# Designing a minibinder for an SMI1/KNR4 family protein

Our target is an SMI1/KNR4 family protein from Amycolatopsis.

Target sequence: MEPEELRVWLERSSRLSAEFTRGFGARFGYPPGENRVFVADGDDSGDLEELAKLGAPAELLDFFVHVREVSLPDLGNGVFVHSARHVLTGLLGALPTRLAGVVEERITVFGSDGGGSLFALSAGGGQVYRLRGGAFLDGAYEAGHQRTTVVAKDLREFLDGILRELERHVDA

Starting binder: MSEEKRKKLLMEVFGKDEEEAEELVKGKDSGTAKQLIHAKLKGFKIIFYLKQLDEDIAKRVEKKIDEKNGELTFEELIEVLK

A model of the two together, with the target as the first chain:
């Protein structure tokens, strides 16, 4: 995404997250958690350099120039875009770094749904995978049928999906 | 709490389908078991659900979430629910 598109996305997602949170208790009958989009504050420049050295997708690095993280625990089952530090910790061994099995490729886990699924960018095609729970061995997530699905063709489509989901709940 | 009720909680609160919930409660999903449930951020949803079923279990889980400062894994949650 271009810098201007990311700034627009950040403004809209932040506003919609606040509106979603404000109306939550009346709509669902219990108090919301903290639903926020956090603005980048420049503290993670070293983490971005390390991510680049490890081959993290350029579109994810561009995103981190504007957005520190996304934390939406109450949107559906939860939607989280991890901070640069969290992504780096994942690439250093805390999360899967490749798919194995029917699909063999490198990935970058950048998010989660709060229900045990992970979101990862393909190193080859740039698509976003949703990784269900299952086997995780030696840095590899075992890609089997039904465990790994493509949920967006790229990071932009994934981020636009967050906006659409927020809009659906705010307008309802 | 019965195994069936633990599965239902995973389905209702965390959006697992029945197969995912079954594998997790039976210890067959080591990948998910080690993941944080973002309990600091999802705590109200978990506690609200549990209070409709068993207030004593709800209190026990709330205490565990506080002890872990919201850094509770799925396997830790399932253990507390037993």
């Amino acid at each position: 995404m271009e810098p201007e598109e990311l700034r627009v996305w950040l403004e809209r997602s932040s506003r919609l997250s606040a509106e979603f949170t404000r109306g939550f208790g009346a709509r669902f009958g219990y108090p919301p958690g903290e639903n926020r989009v956090f603005v980048a504050d420049g503290d993670d420049s070293g983490d971005l350099e390390e991510l680049a050295k490890l081959g993290a997708p350029a579109e994810l690095l561009d995103f981190f120039v504007h957005v520190r993280e996304v934390s939406l625990p109450d949107l559906g089952n939860g939607v989280f875009v991890h901070s640069a530090r969290h992504v780096l910790t994942g690439l250093l061994g805390a999360l899967p770094t490749r798919l194995a099995g029917v699909v063999e490729e490198r990935i970058t886990v950048f998010g989660s749904d709060g229900g045990g699924s992970l979101f990862a960018l393909s190193a080859g095609g740039g698509q976003v995978y949703r990784l269900r729970g299952g086997a995780f061995l030696d840095g590899a997530y075992e890609a089997g049928h039904q465990r790994t699905t493509v949920v967006a063709k790229d990071l932009r489509e994934f981020l636009d999906g967050i906006l659409r989901e927020l809009e659906r709940h705010v307008d309802a | 709490m019965s195994e069936e009720k633990r599965k239902k909680l995973l389905m209702e609160v965390f959006g697992k389908d029945e197969e995912e919930a079954e594998e997790l409660v039976k210890g067959k999903d080591s990948g998910t078991a080690k993941q944080l449930i973002h309990a600091k951020l999802k705590g109200f949803k978990i506690i609200f659900y549990l209070k409709q079923l068993d207030e004593d279990i709800a209190k026990r889980v709330e205490k565990k979430i506080d002890e872990k400062n919201g850094e509770l894994t799925f396997e830790e949650l399932i253990e507390v629910l037993k």

Every structure and binding effect we discuss is predicted by computation, not measured.

## Helix 3 and the glycine loop

Let's begin by changing the binder's Lys42 to Met. This helix 3 lysine hydrogen-bonds to the backbone of target Asn77. With this change, affinity will probably fall sharply. No reliable bound arrangement emerges, perhaps because nothing here makes up for that hydrogen bond.

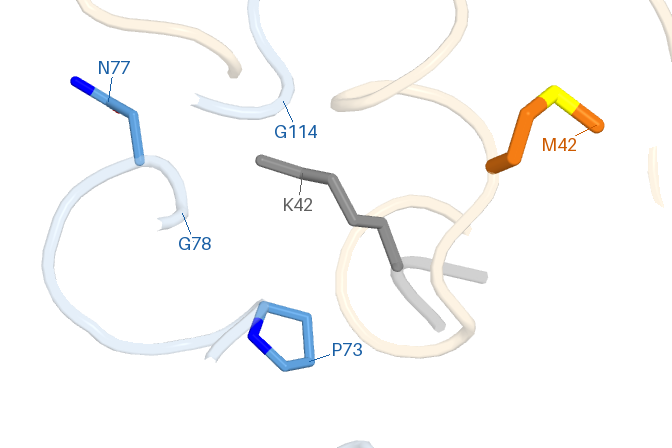
Lys42 to Met, overlaid on the earlier pose near target Asn77, with the old side chain gray, the new one orange and target residues blue. Each close-up shows one of several predicted models, with close polar atoms joined by dashes; the description keeps to bonds found in a majority of the models.

Next we pair Lys42 to Met with Phe48 to His, where the phenylalanine rests against target Tyr30. The predicted outcome is a greatly destabilized complex. Since Met42 alone does that too, we learn little about the histidine.

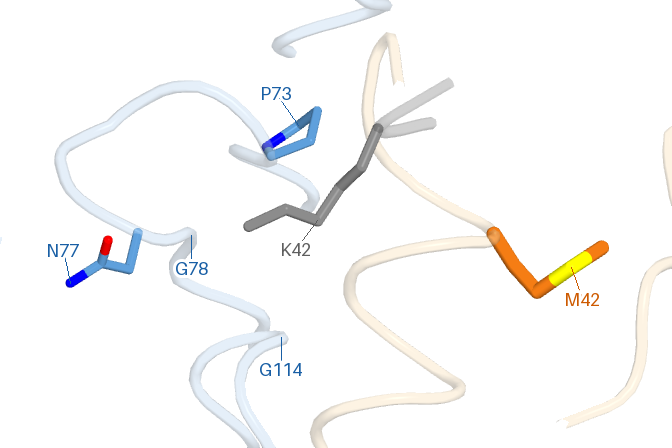
Lys42 to Met, overlaid on the earlier pose near target Pro73, Asn77 and Gly114.

Now Lys42 to Met comes with Ser30 to Thr, Leu41 to Lys and Phe74 to Met. Ser30 grazes target Gly134, Leu41 lies against target Pro73 and Phe80, and Phe74 meets target Gly115. In the model, this set seems to help binding, and it becomes the running best.

Lys41 keeps the leucine's contacts and adds a salt bridge to target Glu69. Met42 settles against target Pro73 and Gly114, Met74 still meets Gly115, and Thr30 has no lasting contact. Lysine's greasy stem and charged tip plausibly suit this mixed patch, though we can't credit any single change.

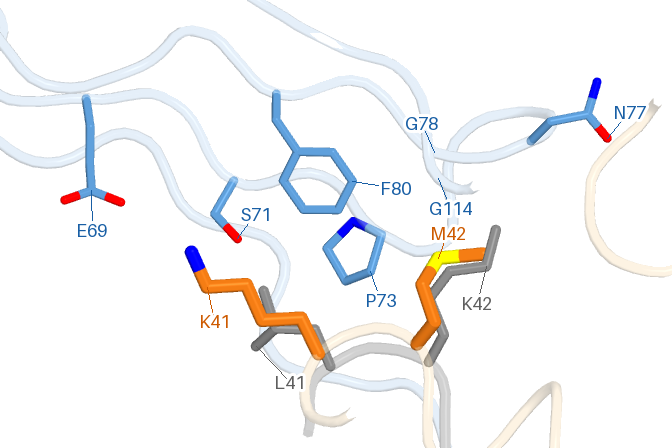
Leu41 to Lys and Lys42 to Met, with target Glu69, Pro73, Phe80 and Gly114.

In helix 1, we try Phe14 to Ser. The ring covers the target's loop glycines, Gly114 and Gly115. The predicted hold is far looser, with no dependable placement. Glycines leave backbone exposed, and serine is probably too small to cover it.

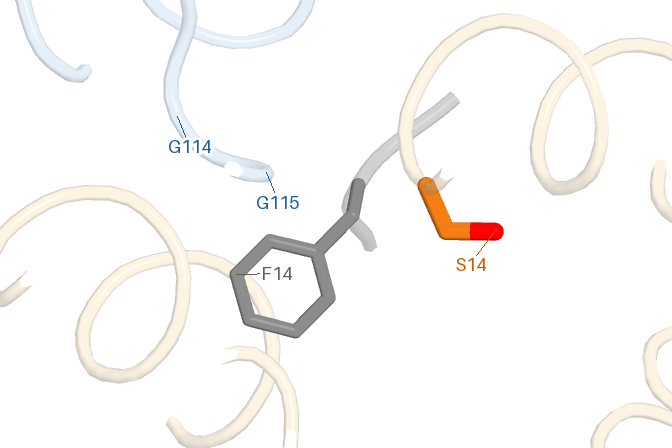
Phe14 to Ser, overlaid on the earlier pose beside target Gly114 and Gly115.

## The binder's central loop and its neighbors

Take His38 to Ile. This loop histidine touches target Phe80 and hydrogen-bonds to target Ser112. Affinity will probably decrease. Isoleucine only brushes target Gly114, and binder Glu19 loses a salt bridge to target Arg132. The site seems to favor a ring that can also hydrogen-bond.

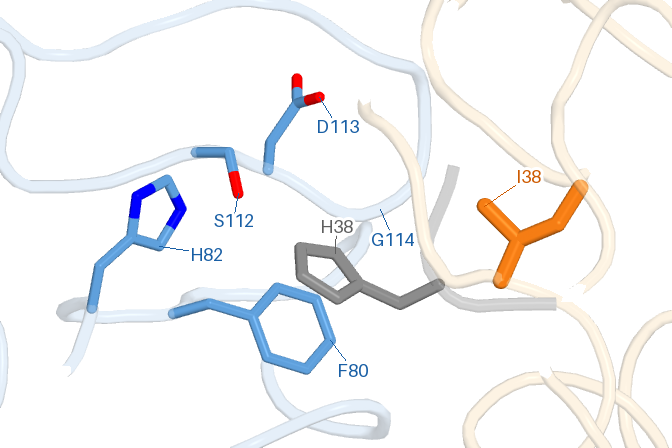
His38 to Ile, with target Phe80, Ser112 and Gly114.

What about Thr32 to Gln with Phe48 to Trp? Thr32 touches target Gly133 and bonds to its backbone, while Phe48 meets target Tyr30. The computed stability is essentially unchanged, so we keep neither. Both replacements retain the packing, and the threonine's hydrogen bond disappears, suggesting that it is dispensable here.

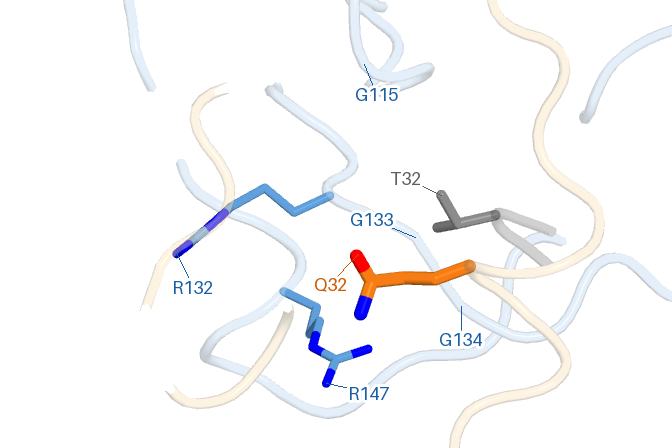
Thr32 to Gln, with target Arg132, Gly133 and Gly134.

The next trial combines Gly15 to Leu, Glu20 to Gln, Ile37 to Phe and Phe44 to Leu. On the target, Gly15's backbone bonds to Asn77, Glu20 pairs with Arg132, Ile37 touches Gly115, and Phe44 covers Pro31 through Gly33. This seems to hurt predicted binding badly. Lost charge or crowding could contribute, but without a trustworthy pose we can't tell.

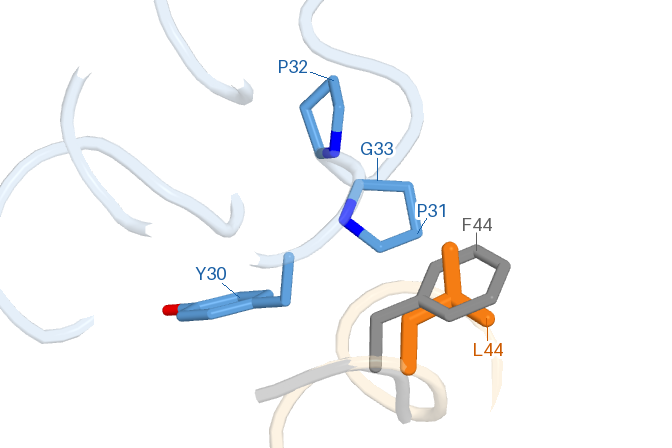
Phe44 to Leu, with target Pro31, Pro32 and Gly33.

Consider Lys45 to Pro, in helix 3. The lysine lies along target Tyr30 and bonds to the backbone of target Gly76. The modelled grip is much looser, and the binder's position becomes uncertain. Proline cannot donate that hydrogen bond and probably distorts the helix.

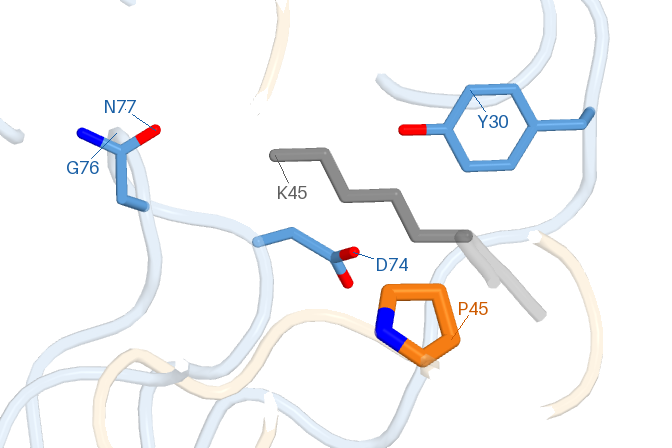
Lys45 to Pro, overlaid on the earlier pose near target Tyr30 and Gly76.

Now we try Leu36 to Pro, where the loop leucine just skims target Gly116. Affinity will probably stay put, and the running best stands. Proline skims the same glycine, while other contacts come and go. Presumably this position asks little of its side chain.

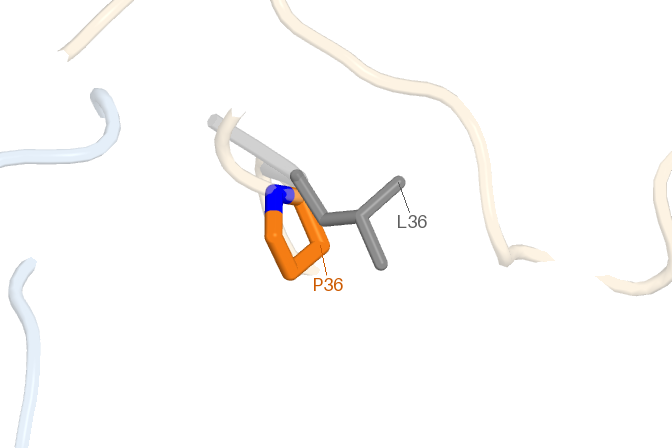
Leu36 to Pro, with no target residue close enough to draw.

Next door, we change Gln35 to Phe. The glutamine sits against target Gly116. The prediction is a severely destabilized complex with no settled pose. A rigid, bulky ring may not fit where the flexible, polar chain does.

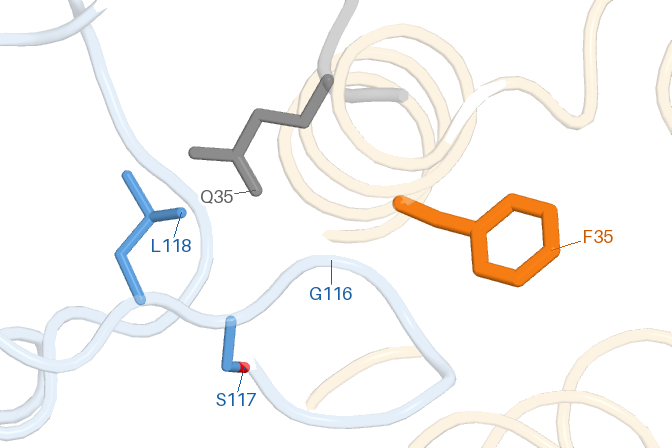
Gln35 to Phe, overlaid on the earlier pose near target Gly116, Ser117 and Leu118.

## The target's arginines and Tyr30

In helix 2 we change Glu19 to Asp, Glu20 to Lys and Glu23 to Gln, adding Met74 to Leu in helix 5. Glu19 and Glu20 pair with target Arg132, Glu23 pairs with target Arg147, and Met74 touches target Gly115. Modelled binding seems to suffer greatly, and no convincing complex forms. I suspect the loss of negative charge facing the arginines, although no change is isolated.

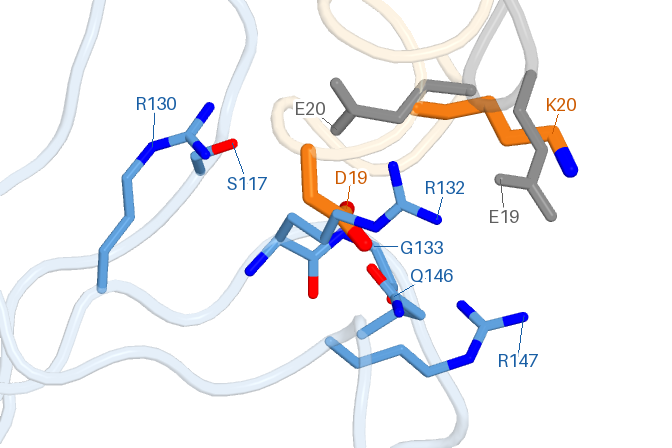
Glu19 to Asp and Glu20 to Lys, overlaid on the earlier pose near target Arg132 and Arg147.

Another trial brings Glu20 to Gln, Glu23 to Asp, Ile37 to Val and Lys45 to His. The glutamates face those same arginines, Ile37 meets target Gly115, and Lys45 engages target Tyr30 and Gly76. The expected hold is far looser, with no clear docking position. Neutralizing one acid and shortening the other side chains may weaken several contacts together.

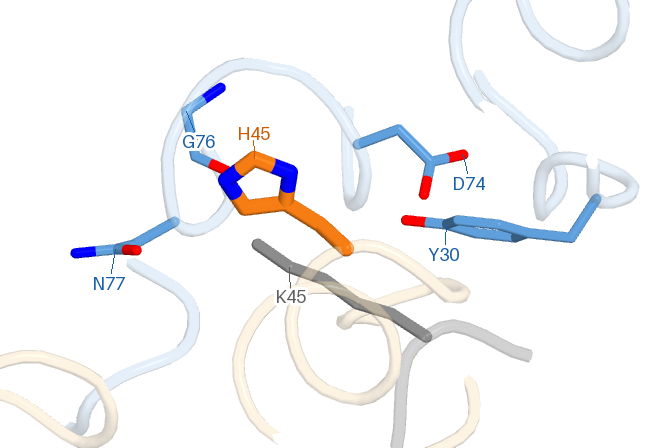
Lys45 to His, with target Tyr30 and Gly76.

We return to Phe48 to His, now alone, at the contact with target Tyr30. Affinity will probably increase, and this becomes the running best. Histidine keeps that contact, and binder His38 gains a backbone hydrogen bond to target Gly114. Perhaps the smaller ring lets the binder seat more closely.

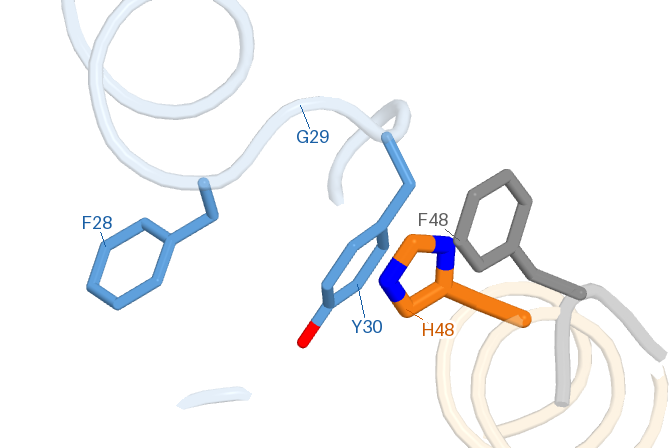
Phe48 to His, with target Phe28, Gly29 and Tyr30.

On that design we try Leu9 to Phe with Glu20 to Asp. Leu9, in helix 1, has no persistent target contact, while Glu20 both leans on and pairs with target Arg132. The pair is predicted to stabilize the complex, so we carry both forward.

Asp20 now bridges target Arg132 and Arg147. Binder Glu19 also reaches Arg147, and binder Gly31 and Thr32 gain bonds to the target's backbone. The shorter acid may sit better between the arginines, but Phe9, still without steady contact, could contribute indirectly.

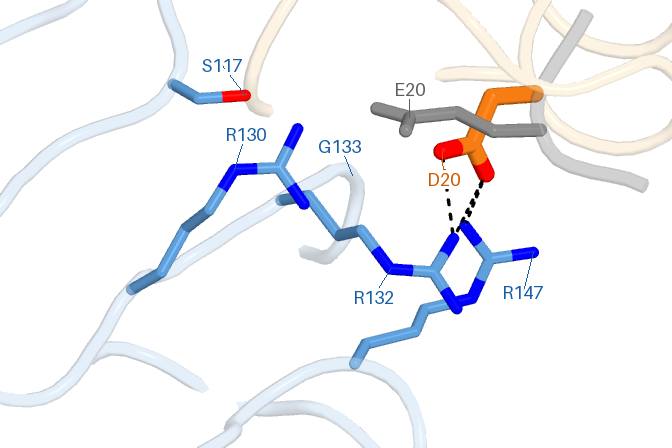
Glu20 to Asp, with target Arg132 and Arg147.

## Back to the central loop and helix 3

Here we change Ile37 to Glu, where isoleucine presses against target Gly115. This seems to hurt computed binding severely. Glutamate merely grazes target His86, and the bonds just gained by binder Glu19 and Thr32 vanish. A charge is probably a poor substitute for nonpolar packing here.

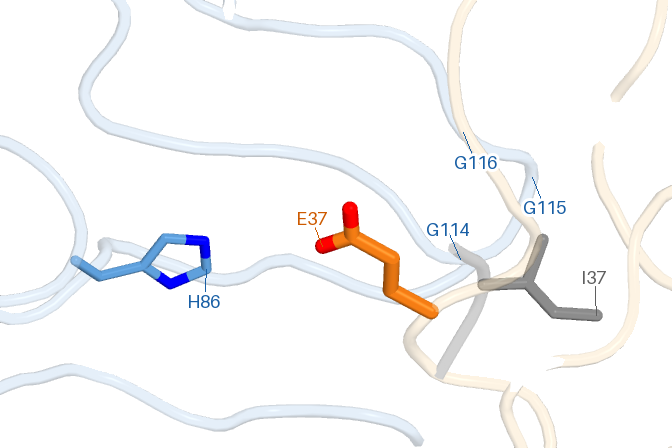
Ile37 to Glu, with target His86 and Gly115.

Now combine Thr32 to Val, Ile37 to Leu, His38 to Lys and Met42 to Ser. On the target, Thr32 contacts Gly116 and Gly133, Ile37 meets Gly115, His38 engages Phe80, Ser112 and Gly114, and Met42 touches Pro73 and Gly114. The predicted hold loosens greatly. Val32 shifts to target Leu118, Leu37 scarcely reaches target Gly114, and Lys38 and Ser42 disengage. The scattered losses suggest that the loop no longer seats well.

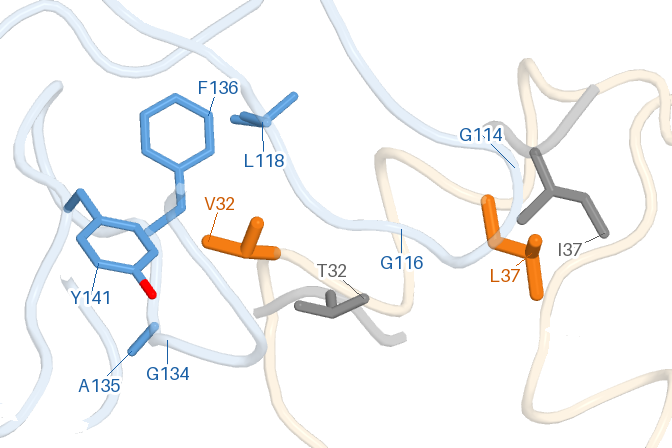
Thr32 to Val and Ile37 to Leu, with target Gly114, Gly116 and Leu118.

Then we try Lys45 to Val with Tyr49 to Val. Lys45 contacts target Tyr30 and Gly76, while Tyr49 has no regular target partner. Affinity will probably drop steeply. Val45 still touches Tyr30 but lacks the Gly76 bond, and binder Gly15 loses its bond to target Asn77. Those bonds may matter, as may valine's poor fit in helices.

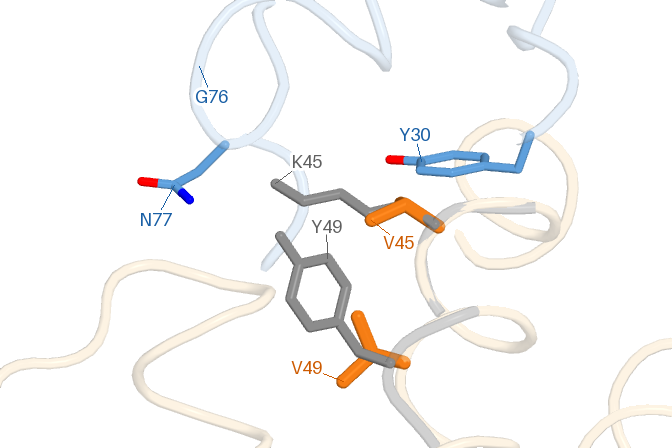
Lys45 to Val and Tyr49 to Val, with target Tyr30, Gly76 and Asn77.

## What this target wants

Our best design, predicted to bind far better than the start, comes from the trial of Leu9 to Phe with Glu20 to Asp. It also carries Thr30, Lys41, Met42, His48 and Met74.

Final binder: MSEEKRKKFLMEVFGKDEEDAEELVKGKDTGTAKQLIHAKKMGFKIIHYLKQLDEDIAKRVEKKIDEKNGELTMEELIEVLK

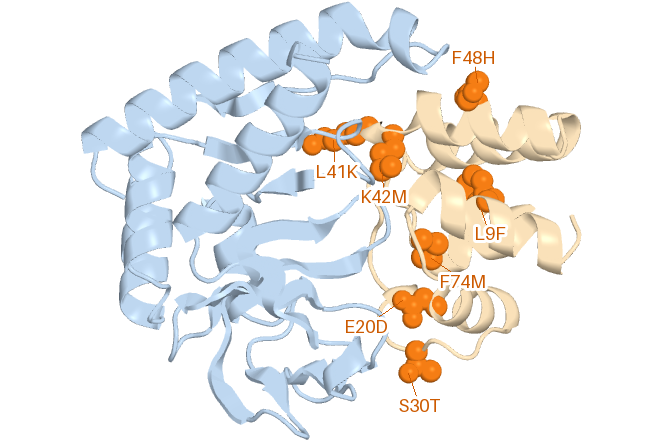
The final complex, with the target pale blue, the binder pale orange and changed side chains as orange spheres.

The predictions favor nonpolar cover for target Gly114 and Gly115, supplied by binder Phe14, Ile37, Met42 and Met74. They favor acids at binder positions 17, 19, 20 and 23, facing target Arg132 and Arg147.

Around target Phe80, they favor side chains that combine packing with polar bonds: His38 reaching target Ser112, and Lys41 reaching target Glu69. Along target Tyr30 to Pro32, they favor Phe44, a small ring at 48, and a lysine at 45 that also bonds to target Gly76.

They argue against serine at 14, phenylalanine at 35, glutamate at 37, proline at 45 and combinations that strip charge from helix 2. And they ask us to judge changes in context: Met42 alone is predicted to weaken the starting binder, yet it belongs to our best design.